Computed effects of mutations in an antibody Fv against protein ElaA

The target was protein ElaA, modelled with the sequence below; this may be one domain of the full protein.

Target, ElaA: MTLSWTCKKFNDLSLTELYELLQLRSEVFVVEQACAFQDIDGQDMAAYHLLGHTPDGKLAAYARLFDAGIAYEEVSIGRVIVAPKFRRFGLGQELMRQAIAHCEQYFAPQPIKIGAQQYLERFYSSFGFVQCGDMYLEDGIPHIPMRRS

The binder was an antibody Fv, a paired VH and VL. Residues are numbered sequentially along each chain shown.

Starting Fv: VH: EVQLQESGPSLVKPSQTLSLTCSVTGDSVTKVLLSWIRKFPGNKLEYMGYIDINGNTDYHPSLKSRISITRDTSKNQYYLQLNSVTTEDTATYYCARHNIYYWGQGTSVTVSS VL: DIVLTQSPATLSVTPGDSVSLSCRASQSIWINLHWYQQKSHESPRLLIKYIKKLMSGIPSRFSGSGSGTDFTLSINSVETEDFGMYFCQQDFSTPYTFGGGTKLEIK

Co-folded model of the target and the binder:
């Protein structure tokens, strides 16, 4: 499956694009994870929004990208999602490759820091991320800070 | 480090198409987010548009009907076309990479009969 | 379009003076305010991104502050190499726009 990739700043999203990405985030991080937290956290206005669409126009993959000095001192990737319907096509690896490439394209090559859910440590390690701090809980879910040089 | 160099004609007649090239050189660079910006006489700067690594473009609304940003990644060259120019398009034209963080040297273009 | 109004248009100072350059946005632009320097016959150089983040290689005498609609670039103890044009720029909403500039010149 080959996705069409776009990356836009908050105010450059169409209303439909914004609605669809927020709907996907709510489906995965709130409903599927059964976690009541404020996913729309006030940071979206300062972010680039990476969208992966199927050939028939369905949003299948998403990530939120921050330049250095916004979420962390480093460049950051967060809200990494493959839509449940499209999990089984290797899209998580393609999404991370695209997210890293867009960070390099937008912010020049530099370190990237993420707050990874702990159970995904091996997944992020495969892209060169290394744990750089102690585990912590975010909304009751174990996370580890990881950095890619 | 990635280097940018603009090139093209310094004089273009009204109603013609302005065509500029941005040559990108550097170690590991094959594709970048490439933007075009121009500086008018009197120091007014205008962001014209960009092309990203996926080939998607975005253009300033006032230019959208006559601007085209394209590339040839095999030559590491990016192109600006601006159709139907008038004397009001007289400016120094810059390409810039990684959004507008790093700028080329600029090239002066005069639109005159 | 979001208008950025810079003041003063010209600021005449002696090396060693400390100065502040103002940029005011026509609407809130969040943190998306950046500062550029352009010296005569040079390309613009990014000094500060996101209000206050100093770019690598920029002297610490430069700093930025502000929020929402009102932003300031400060230069503590101006040096002769600092004379030139200073522009603020927003990338909060398209079309992205620049201010009209402040010329920093020797008195």
């Amino acid at each position: 499956m080959t996705l069409s990739w776009t990356c836009k700043k908050f105010n450059d999203l169409s209303l439909t694009e914004l609605y669809e990405l927020l709907q996907l985030r709510s489906e995965v991080f709130v409903v599927e994870q059964a976690c009541a937290f404020q996913d729309i956290d006030g940071q979206d206005m300062a972010a680039y929004h990476l969208l992966g669409h199927t050939p028939d126009g369905k949003l299948a993959a998403y990530a939120r990208l921050f330049d250095a000095g916004i979420a962390y001192e480093e460049v950051s990737i967060g809200r990494v999602i493959v839509a449940p319907k499209f999990r089984r096509f290797g899209l998580g690896q393609e999404l991370m490759r695209q997210a890293i490439a867009h960070c390099e394209q937008y912010f020049a090559p530099q370190p990237i820091k993420i707050g990874a859910q702990q159970y995904l440590e091996r997944f992020y390690s495969s892209f060169g991320f290394v744990q750089c701090g102690d585990m912590y809980l975010e909304d009751g879910i174990p996370h580890i800070p990881m950095r890619r040089s | 480090e990635v280097q940018l160099q603009e090139s093209g004609p310094s004089l273009v007649k009204p109603s013609q198409t302005l065509s500029l090239t941005c040559s990108v050189t550097g170690d590991s660079v094959t594709k970048v987010l490439l933007s075009w910006i121009r500086k008018f006489p009197g120091n007014k700067l205008e962001y014209m548009g960009y092309i990203d690594i996926n080939g998607n473009t975005d253009y300033h609304p006032s230019l959208k009907s006559r601007i085209s940003i394209t590339r040839d990644t095999s030559k590491n060259q990016y192109y600006l076309q601006l159709n139907s120019v008038t004397t009001e398009d007289t400016a120094t034209y810059y390409c810039a990479r990684h959004n507008i963080y790093y700028w080329g040297q600029g090239t002066s273009v005069t639109v005159s009969s | 379009d979001i208008v950025l109004t810079q003041s003063p248009a010209t600021l005449s100072v002696t090396p060693g003076d400390s100065v502040s350059l103002s940029c005011r946005a026509s609407q809130s632009i969040w943190i998306n305010l950046h500062w550029y320097q352009q010296k005569s016959h040079e390309s613009p150089r990014l000094l500060i991104k996101y209000i206050k983040k100093l770019m690598s290689g920029i002297p610490s005498r430069f700093s930025g502050s502000g929020s929402g609609t009102d932003f300031t670039l400060s230069i503590n103890s101006v040096e002769t190499e600092d004379f030139g044009m200073y522009f603020c720029q927003q990338d909060f909403s398209t079309p992205y726009t620049f201010g009209g500039g402040t010329k920093l010149e020797i008195k």

Every structure and outcome below was computed; none of it has been checked at the bench, so the effects stand as model predictions.

In the starting model, VH lay against the ElaA helical segment from Ala101 to Phe107. Leu33 and Ile53 made nonpolar contacts there, Asn54 hydrogen-bonded to His102, and the His98 side chain hydrogen-bonded to the backbone of Glu104 and Gln105. VH Tyr101, VL Lys49 and VL Tyr50 converged on ElaA Asp67. On the other side, VL Asp91 formed a salt bridge with ElaA Lys9, Phe92 contacted Asn11, Tyr96 hydrogen-bonded to Asp12, and Trp30 and Ile31 covered Ala46. Each mutant was compared with the parent sequence, the running best at that point.

1. The first mutant carried three VL mutations: lysine 49 to serine (framework), tyrosine 50 to aspartate (CDR-L2) and phenylalanine 92 to tyrosine (CDR-L3). Predicted binding was greatly reduced, and the parent sequence was kept. In the parent, Lys49 and Tyr50 both engaged ElaA Asp67, while Phe92 sat on Asn11. The mutant was not placed reliably enough for its contacts to be read. Losing a positive charge and adding a negative one beside Asp67 probably hurt, but the three effects cannot be separated.

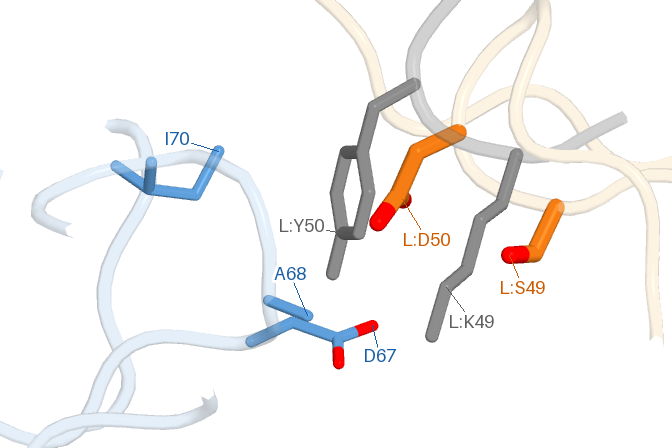
VL tyrosine 50 to aspartate and lysine 49 to serine, with ElaA Asp67, Ala68 and Ile70; old side chains are gray, new ones orange and target residues blue. Here and below, any dashes link polar atoms that lie close in one sampled model; only those that persist from model to model count as bonds in the text.

2. This mutant combined VH histidine 98 to glycine (CDR-H3) with VL aspartate 91 to serine and threonine 94 to serine (both CDR-L3). Predicted affinity was essentially unchanged, and the parent sequence stayed. The His98 hydrogen bonds to the Glu104 and Gln105 backbone disappeared, as did the Asp91 salt bridge with Lys9. In exchange, the Ser94 backbone hydrogen-bonded to Asp12, VH Asn99 gained a backbone hydrogen bond with Tyr106, and VL Asn32 bonded to Lys9 and the Met45 backbone. These new polar contacts may have offset the losses.

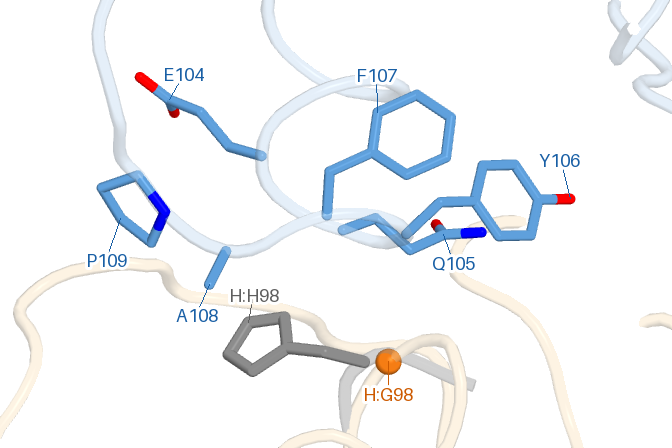
VH histidine 98 to glycine, with ElaA Glu104, Gln105, Tyr106, Phe107, Ala108 and Pro109.

3. Four VH mutations came together: aspartate 52 to serine and asparagine 54 to leucine in CDR-H2, and histidine 98 to methionine and tyrosine 101 to glutamate in CDR-H3. The mutant scored far below the parent sequence, which was retained. Asp52 had touched nothing on ElaA, but Asn54, His98 and Tyr101 had each supplied hydrogen bonds, the last to Asp67. No trustworthy placement of the mutant was available. Glutamate near Asp67 would be expected to repel it, though the share of each mutation is unknown.

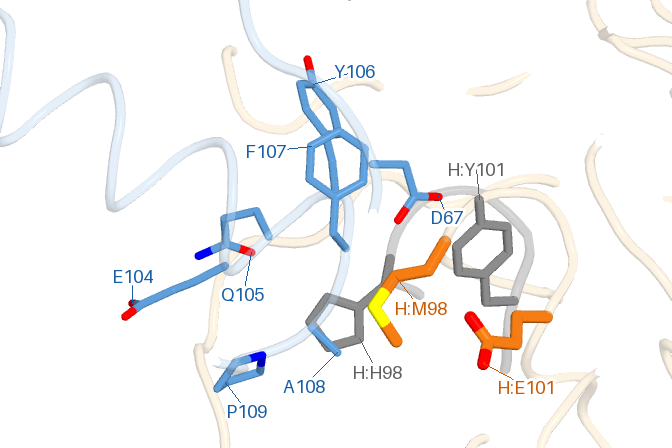
VH histidine 98 to methionine and tyrosine 101 to glutamate, with ElaA Asp67, Glu104, Gln105, Tyr106, Phe107, Ala108 and Pro109.

4. A single mutation changed VH tyrosine 102 to glutamine, in CDR-H3. Computed binding neither rose nor fell appreciably, so the parent sequence was unchanged. Tyr102 had only grazed ElaA Ala108, and Gln102 made no lasting contact. The neighboring Tyr101 also lost its hydrogen bond to Asp67. The small stake of residue 102 in this interface probably explains the flat result.

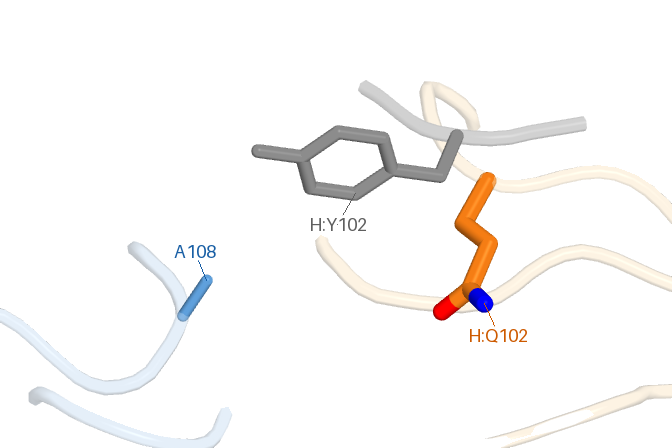
VH tyrosine 102 to glutamine, with ElaA Ala108.

5. VH tyrosine 101 to phenylalanine, also in CDR-H3, removed one hydroxyl group. The modelled interaction was about as strong as before, and the mutation was not carried forward. Without the hydroxyl, the hydrogen bond to ElaA Asp67 was gone and Phe101 held no steady contact. His98 also lost its contacts with Gln105 and Ala108. That so much could vanish without a penalty suggests the tyrosine bond contributed little here.

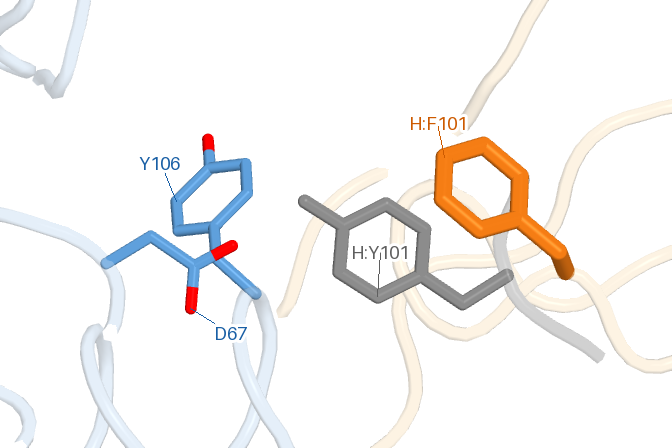
VH tyrosine 101 to phenylalanine, with ElaA Asp67 and Tyr106.

6. VL phenylalanine 92 to arginine placed a long, charged side chain in CDR-L3. Predicted binding was again unchanged, and the parent sequence remained. Phe92 had contacted ElaA Asn11 and hydrogen-bonded to it through its own backbone. Arg92 instead used its side chain to hydrogen-bond to the Met45 backbone, while VL Ile31 came away from Ala46. One polar contact seems to have stood in for the older ones.

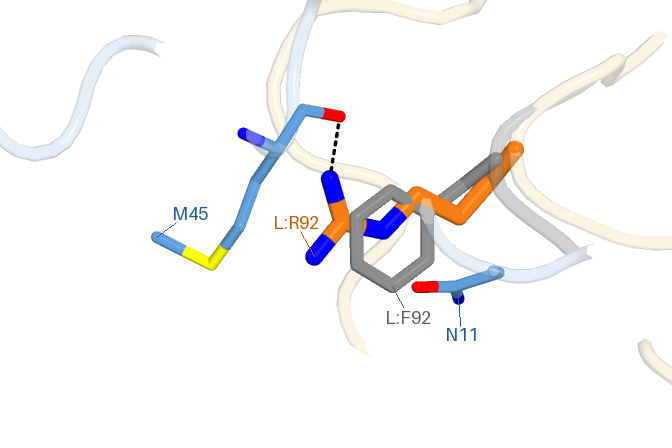
VL phenylalanine 92 to arginine, with ElaA Asn11 and Met45.

7. The next mutant joined VH tyrosine 101 to aspartate (CDR-H3), VL tyrosine 50 to proline (CDR-L2) and VL tyrosine 96 to histidine (CDR-L3). Predicted affinity fell steeply, leaving the parent sequence in place. Asp101 and Pro50 both lost the hydrogen bonds to ElaA Asp67, and His96 retained only slight contact with Asp12. VH Asn54 released His102 as well, while VL Asn32 gained a bond to Lys9. Losing several tyrosine hydrogen bonds at once likely mattered, but no single mutation can be blamed.

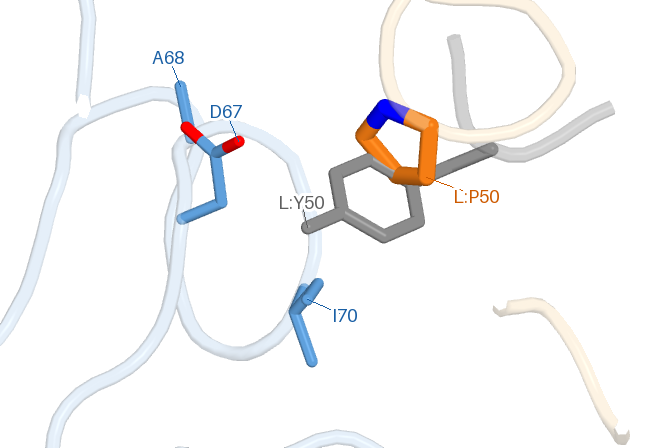
VL tyrosine 50 to proline, with ElaA Asp67, Ala68 and Ile70.

8. VH tyrosine 50 to proline altered the start of CDR-H2. The mutant scored level with the parent sequence, which was kept. Neither residue made a steady contact with ElaA, and no other contact changed. A position that does not reach the target would be expected to have little direct effect.

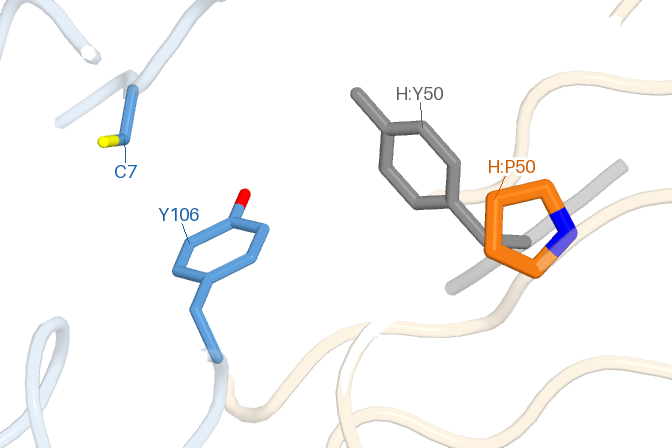
VH tyrosine 50 to proline, with ElaA Cys7 and Tyr106.

9. VL lysine 49 to tyrosine exchanged a charged framework side chain for an aromatic one. Predicted binding improved, and this mutant became the new parent sequence. The salt bridge between Lys49 and ElaA Asp67 gave way to packing of Tyr49 against the same residue. VH Tyr101 gained contact with Phe107, while His98 left Ala108 and VL Asp91 lost its backbone hydrogen bond to Lys9. The contact list does not clearly account for the gain, though the added aromatic surface may have helped.

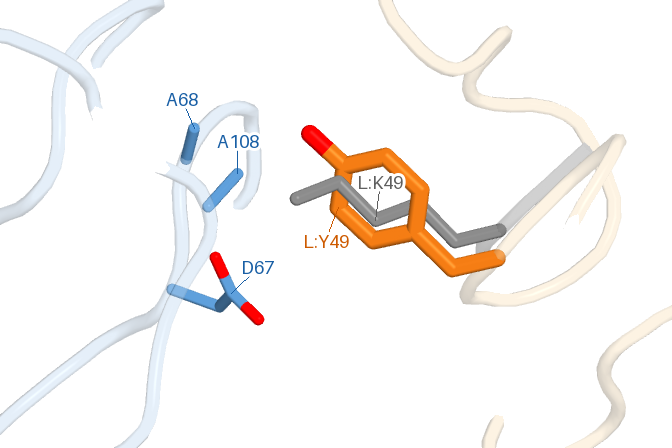
VL lysine 49 to tyrosine, with ElaA Asp67, Ala68 and Ala108.

10. Starting from Tyr49, this mutant combined VH asparagine 54 to aspartate (CDR-H2), VH histidine 98 to asparagine (CDR-H3) and VL tyrosine 49 to arginine. Computed binding went up again, and all three mutations were carried forward. Asp54 kept the contacts of Asn54 with Trp5 and His102. The Asn98 side chain hydrogen-bonded to the Glu104 and Phe107 backbone, and Arg49 formed a salt bridge with Asp67. VH Arg97 and Asn99 and VL Asp91 also gained hydrogen bonds. Opposite charges at Arg49 and Asp67 offer a plausible partial reason.

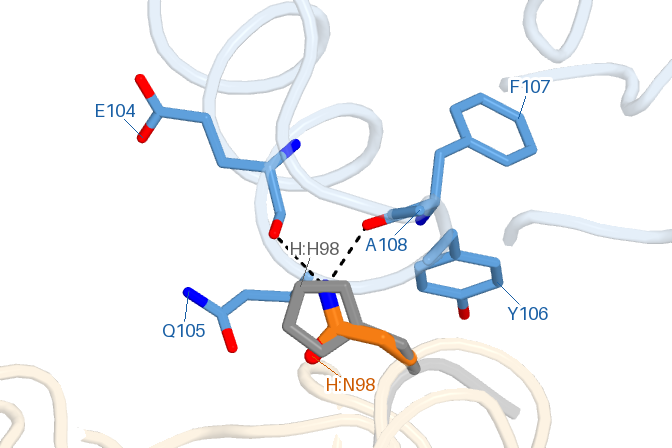
VH histidine 98 to asparagine, with ElaA Glu104, Gln105, Tyr106, Phe107 and Ala108.

11. Three VH mutations followed: aspartate 54 to serine in CDR-H2, and arginine 97 to glutamine and tyrosine 102 to tryptophan in CDR-H3. The modelled interaction became much weaker, and the parent sequence stood. Ser54 exchanged the hydrogen bond to ElaA His102 for one to the Trp5 backbone, and Gln97 lost the Arg97 bond to Gln105. Trp102 still rested on Pro109, as Tyr102 had. The lost polar contacts may have contributed, but the mutations were not tested apart.

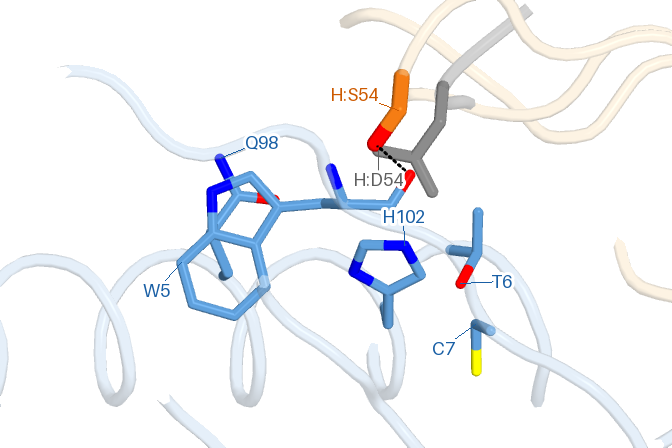
VH aspartate 54 to serine, with ElaA Trp5, Thr6, Cys7, Gln98 and His102.

12. This mutant paired VH tyrosine 101 to phenylalanine (CDR-H3) with VL tyrosine 50 to leucine and lysine 53 to arginine (CDR-L2) and tyrosine 96 to asparagine (CDR-L3). Predicted binding dropped sharply, so none was adopted. Phe101 moved from ElaA Ala108 and Pro109 to Phe107. Leu50 could not hydrogen-bond to Asp67, and Asn96 bonded to Lys9 instead of Asp12. Arg53 gained a bond to the Ala68 backbone, yet this did not rescue the mutant. Loss of tyrosine hydroxyls is a possible cause.

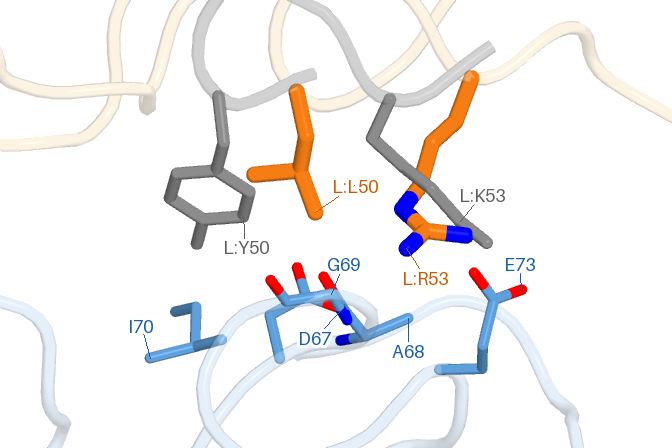
VL tyrosine 50 to leucine and lysine 53 to arginine, with ElaA Asp67, Ala68, Gly69, Ile70 and Glu73.

13. VH asparagine 98 to glycine (CDR-H3) was combined with VL threonine 94 to serine and tyrosine 96 to lysine (both CDR-L3). The mutant fell far short of the parent sequence, which was retained. Gly98 has no side chain to hydrogen-bond to the ElaA Glu104 and Phe107 backbone, and Lys96 lost contact with Asp12. Ser94 did gain a hydrogen bond to Asp12. The missing contacts at 98 and 96 fit the decline, but their shares are unresolved.

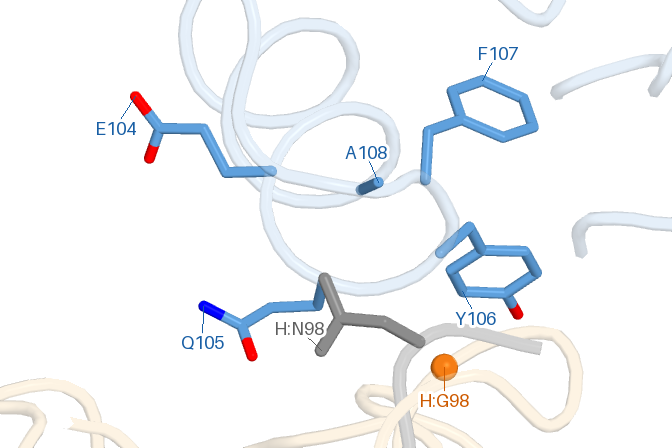
VH asparagine 98 to glycine, with ElaA Glu104, Gln105, Tyr106, Phe107 and Ala108.

14. Here the mutations were VH asparagine 56 to threonine (CDR-H2), VH tyrosine 102 to tryptophan (CDR-H3) and VL lysine 53 to arginine (CDR-L2). Predicted affinity was far lower, and the parent sequence remained. Asn56 had only brushed ElaA Trp5 and Thr6, and Thr56 touched neither. Trp102 kept its place on Pro109, Arg53 contacted Ala68 less closely, and VH Ile53 lost Ala101. These modest shifts do not explain so large a fall.

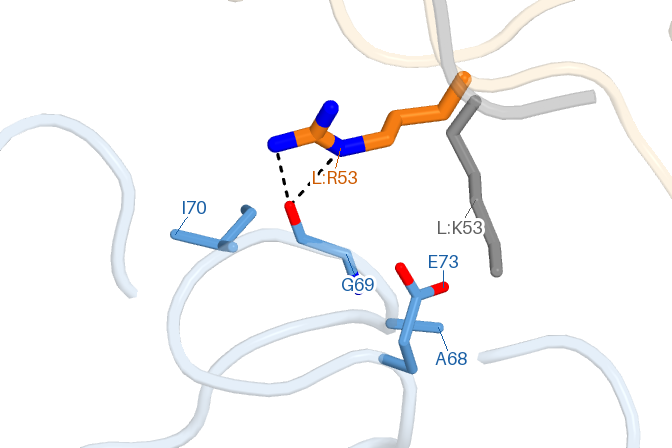
VL lysine 53 to arginine, with ElaA Ala68, Gly69, Ile70 and Glu73.

15. Four mutations came together: VH lysine 31 to arginine and valine 32 to phenylalanine (CDR-H1), VH tyrosine 101 to arginine (CDR-H3) and VL serine 93 to arginine (CDR-L3). Predicted binding was improved, and all four entered the parent sequence. Arg31 formed a salt bridge with ElaA Glu104. Arg101 formed another with Asp67 and hydrogen-bonded to the Phe107 backbone, and Arg93 bonded to Asn11. Phe32 touched Gln105 less than Val32 had, and Arg97 and Asn99 lost hydrogen bonds. New positive charges facing acidic residues probably helped, although the mutations were not separated.

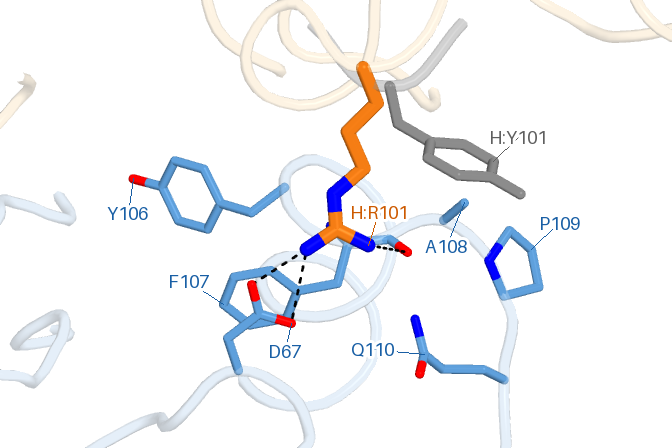
VH tyrosine 101 to arginine, with ElaA Asp67, Tyr106, Phe107, Ala108, Pro109 and Gln110.

16. This mutant held VH isoleucine 53 to leucine (CDR-H2) with VL tyrosine 50 to lysine (CDR-L2) and phenylalanine 92 to tyrosine and arginine 93 to lysine (CDR-L3). Computed binding went down by a wide margin, and the parent sequence was kept. Leu53 preserved every contact of Ile53 with ElaA Ala101, His102 and Gln105. Lys50, however, lost the hydrogen bond to Asp67, Tyr92 no longer reached Met45, and Lys93 lost Asn11. The VL losses may therefore weigh more than the leucine.

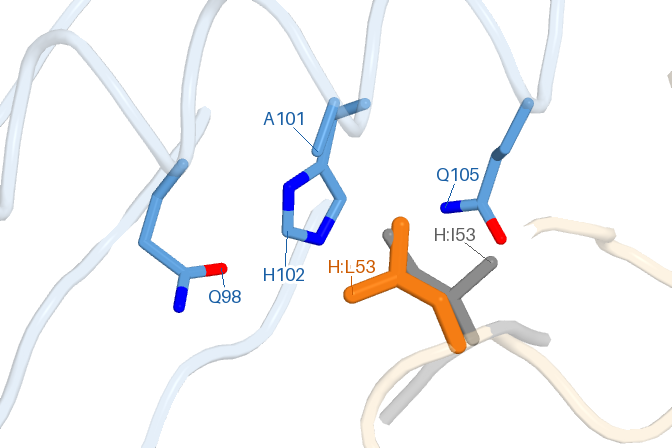
VH isoleucine 53 to leucine, with ElaA Gln98, Ala101, His102 and Gln105.

17. VH isoleucine 100 to leucine exchanged two nonpolar residues of similar size in CDR-H3. Predicted affinity held steady, and the mutation was not adopted. Neither side chain made steady contact with ElaA; the one recorded change was the loss of the VL Arg49 hydrogen bond to the Ala68 backbone. So conservative a mutation away from the target would be expected to matter little.

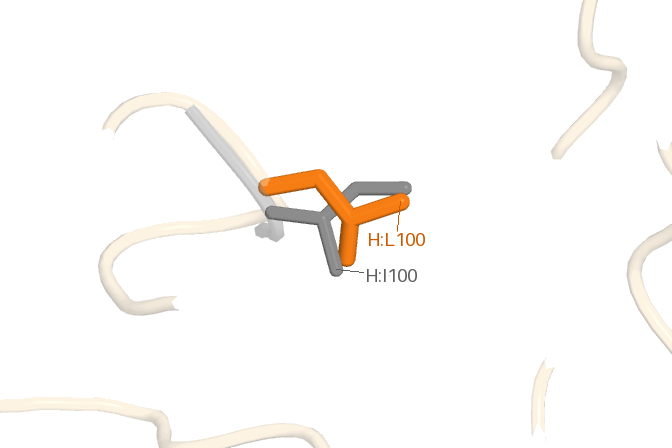
VH isoleucine 100 to leucine, with no target residue close enough to be drawn.

The overall best was therefore the mutant from paragraph 15, predicted to bind far better than the starting Fv. It carried VH arginine 31, phenylalanine 32, aspartate 54, asparagine 98 and arginine 101, and VL arginine 49 and arginine 93.

Final Fv: VH: EVQLQESGPSLVKPSQTLSLTCSVTGDSVTRFLLSWIRKFPGNKLEYMGYIDIDGNTDYHPSLKSRISITRDTSKNQYYLQLNSVTTEDTATYYCARNNIRYWGQGTSVTVSS VL: DIVLTQSPATLSVTPGDSVSLSCRASQSIWINLHWYQQKSHESPRLLIRYIKKLMSGIPSRFSGSGSGTDFTLSINSVETEDFGMYFCQQDFRTPYTFGGGTKLEIK

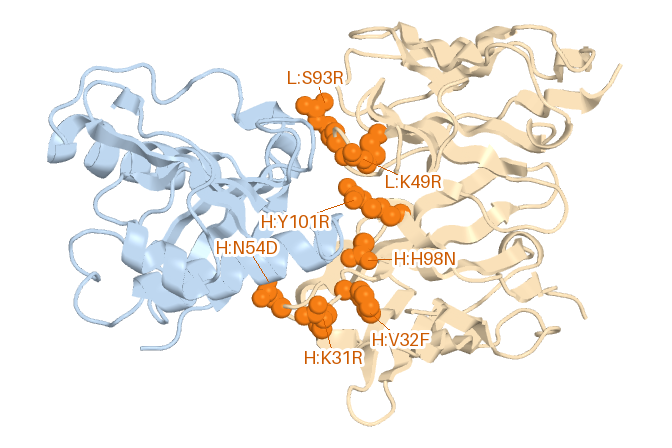
The whole final complex, with ElaA pale blue, the binder pale orange and the side chains that differ from the start shown as orange spheres.

What the predictions favored was a binder that matched the charges on ElaA and kept its nonpolar contacts. Near Asp67, arginine at VL 49 and VH 101 appeared in improved mutants, whereas aspartate or glutamate at VH 101 appeared only in much weaker ones. A positive charge at VL 49 was not strictly needed, since tyrosine alone improved on lysine. Arginine at VH 31 suited Glu104, and arginine at VL 93 suited Asn11, though both arrived in a group.

Along the helix, VH 54 seemed to want a polar or acidic side chain facing His102, and VH 98 one able to hydrogen-bond to the nearby backbone. Glycine at 98 was tolerated in one combination but not in another. Leu33 and Ile53 supplied nonpolar contact in the final model. In VL, Tyr50 and Tyr96 were best left alone: every mutant that replaced either was much weaker, always alongside other mutations. Asp91 paired with Lys9, yet serine there was tolerated in one combination. Phe92 accepted arginine when changed alone, while tyrosine there appeared only in weaker groups. Tryptophan at VH 102 and arginine at VL 53 also kept company only with large losses, so both call for caution rather than a firm verdict.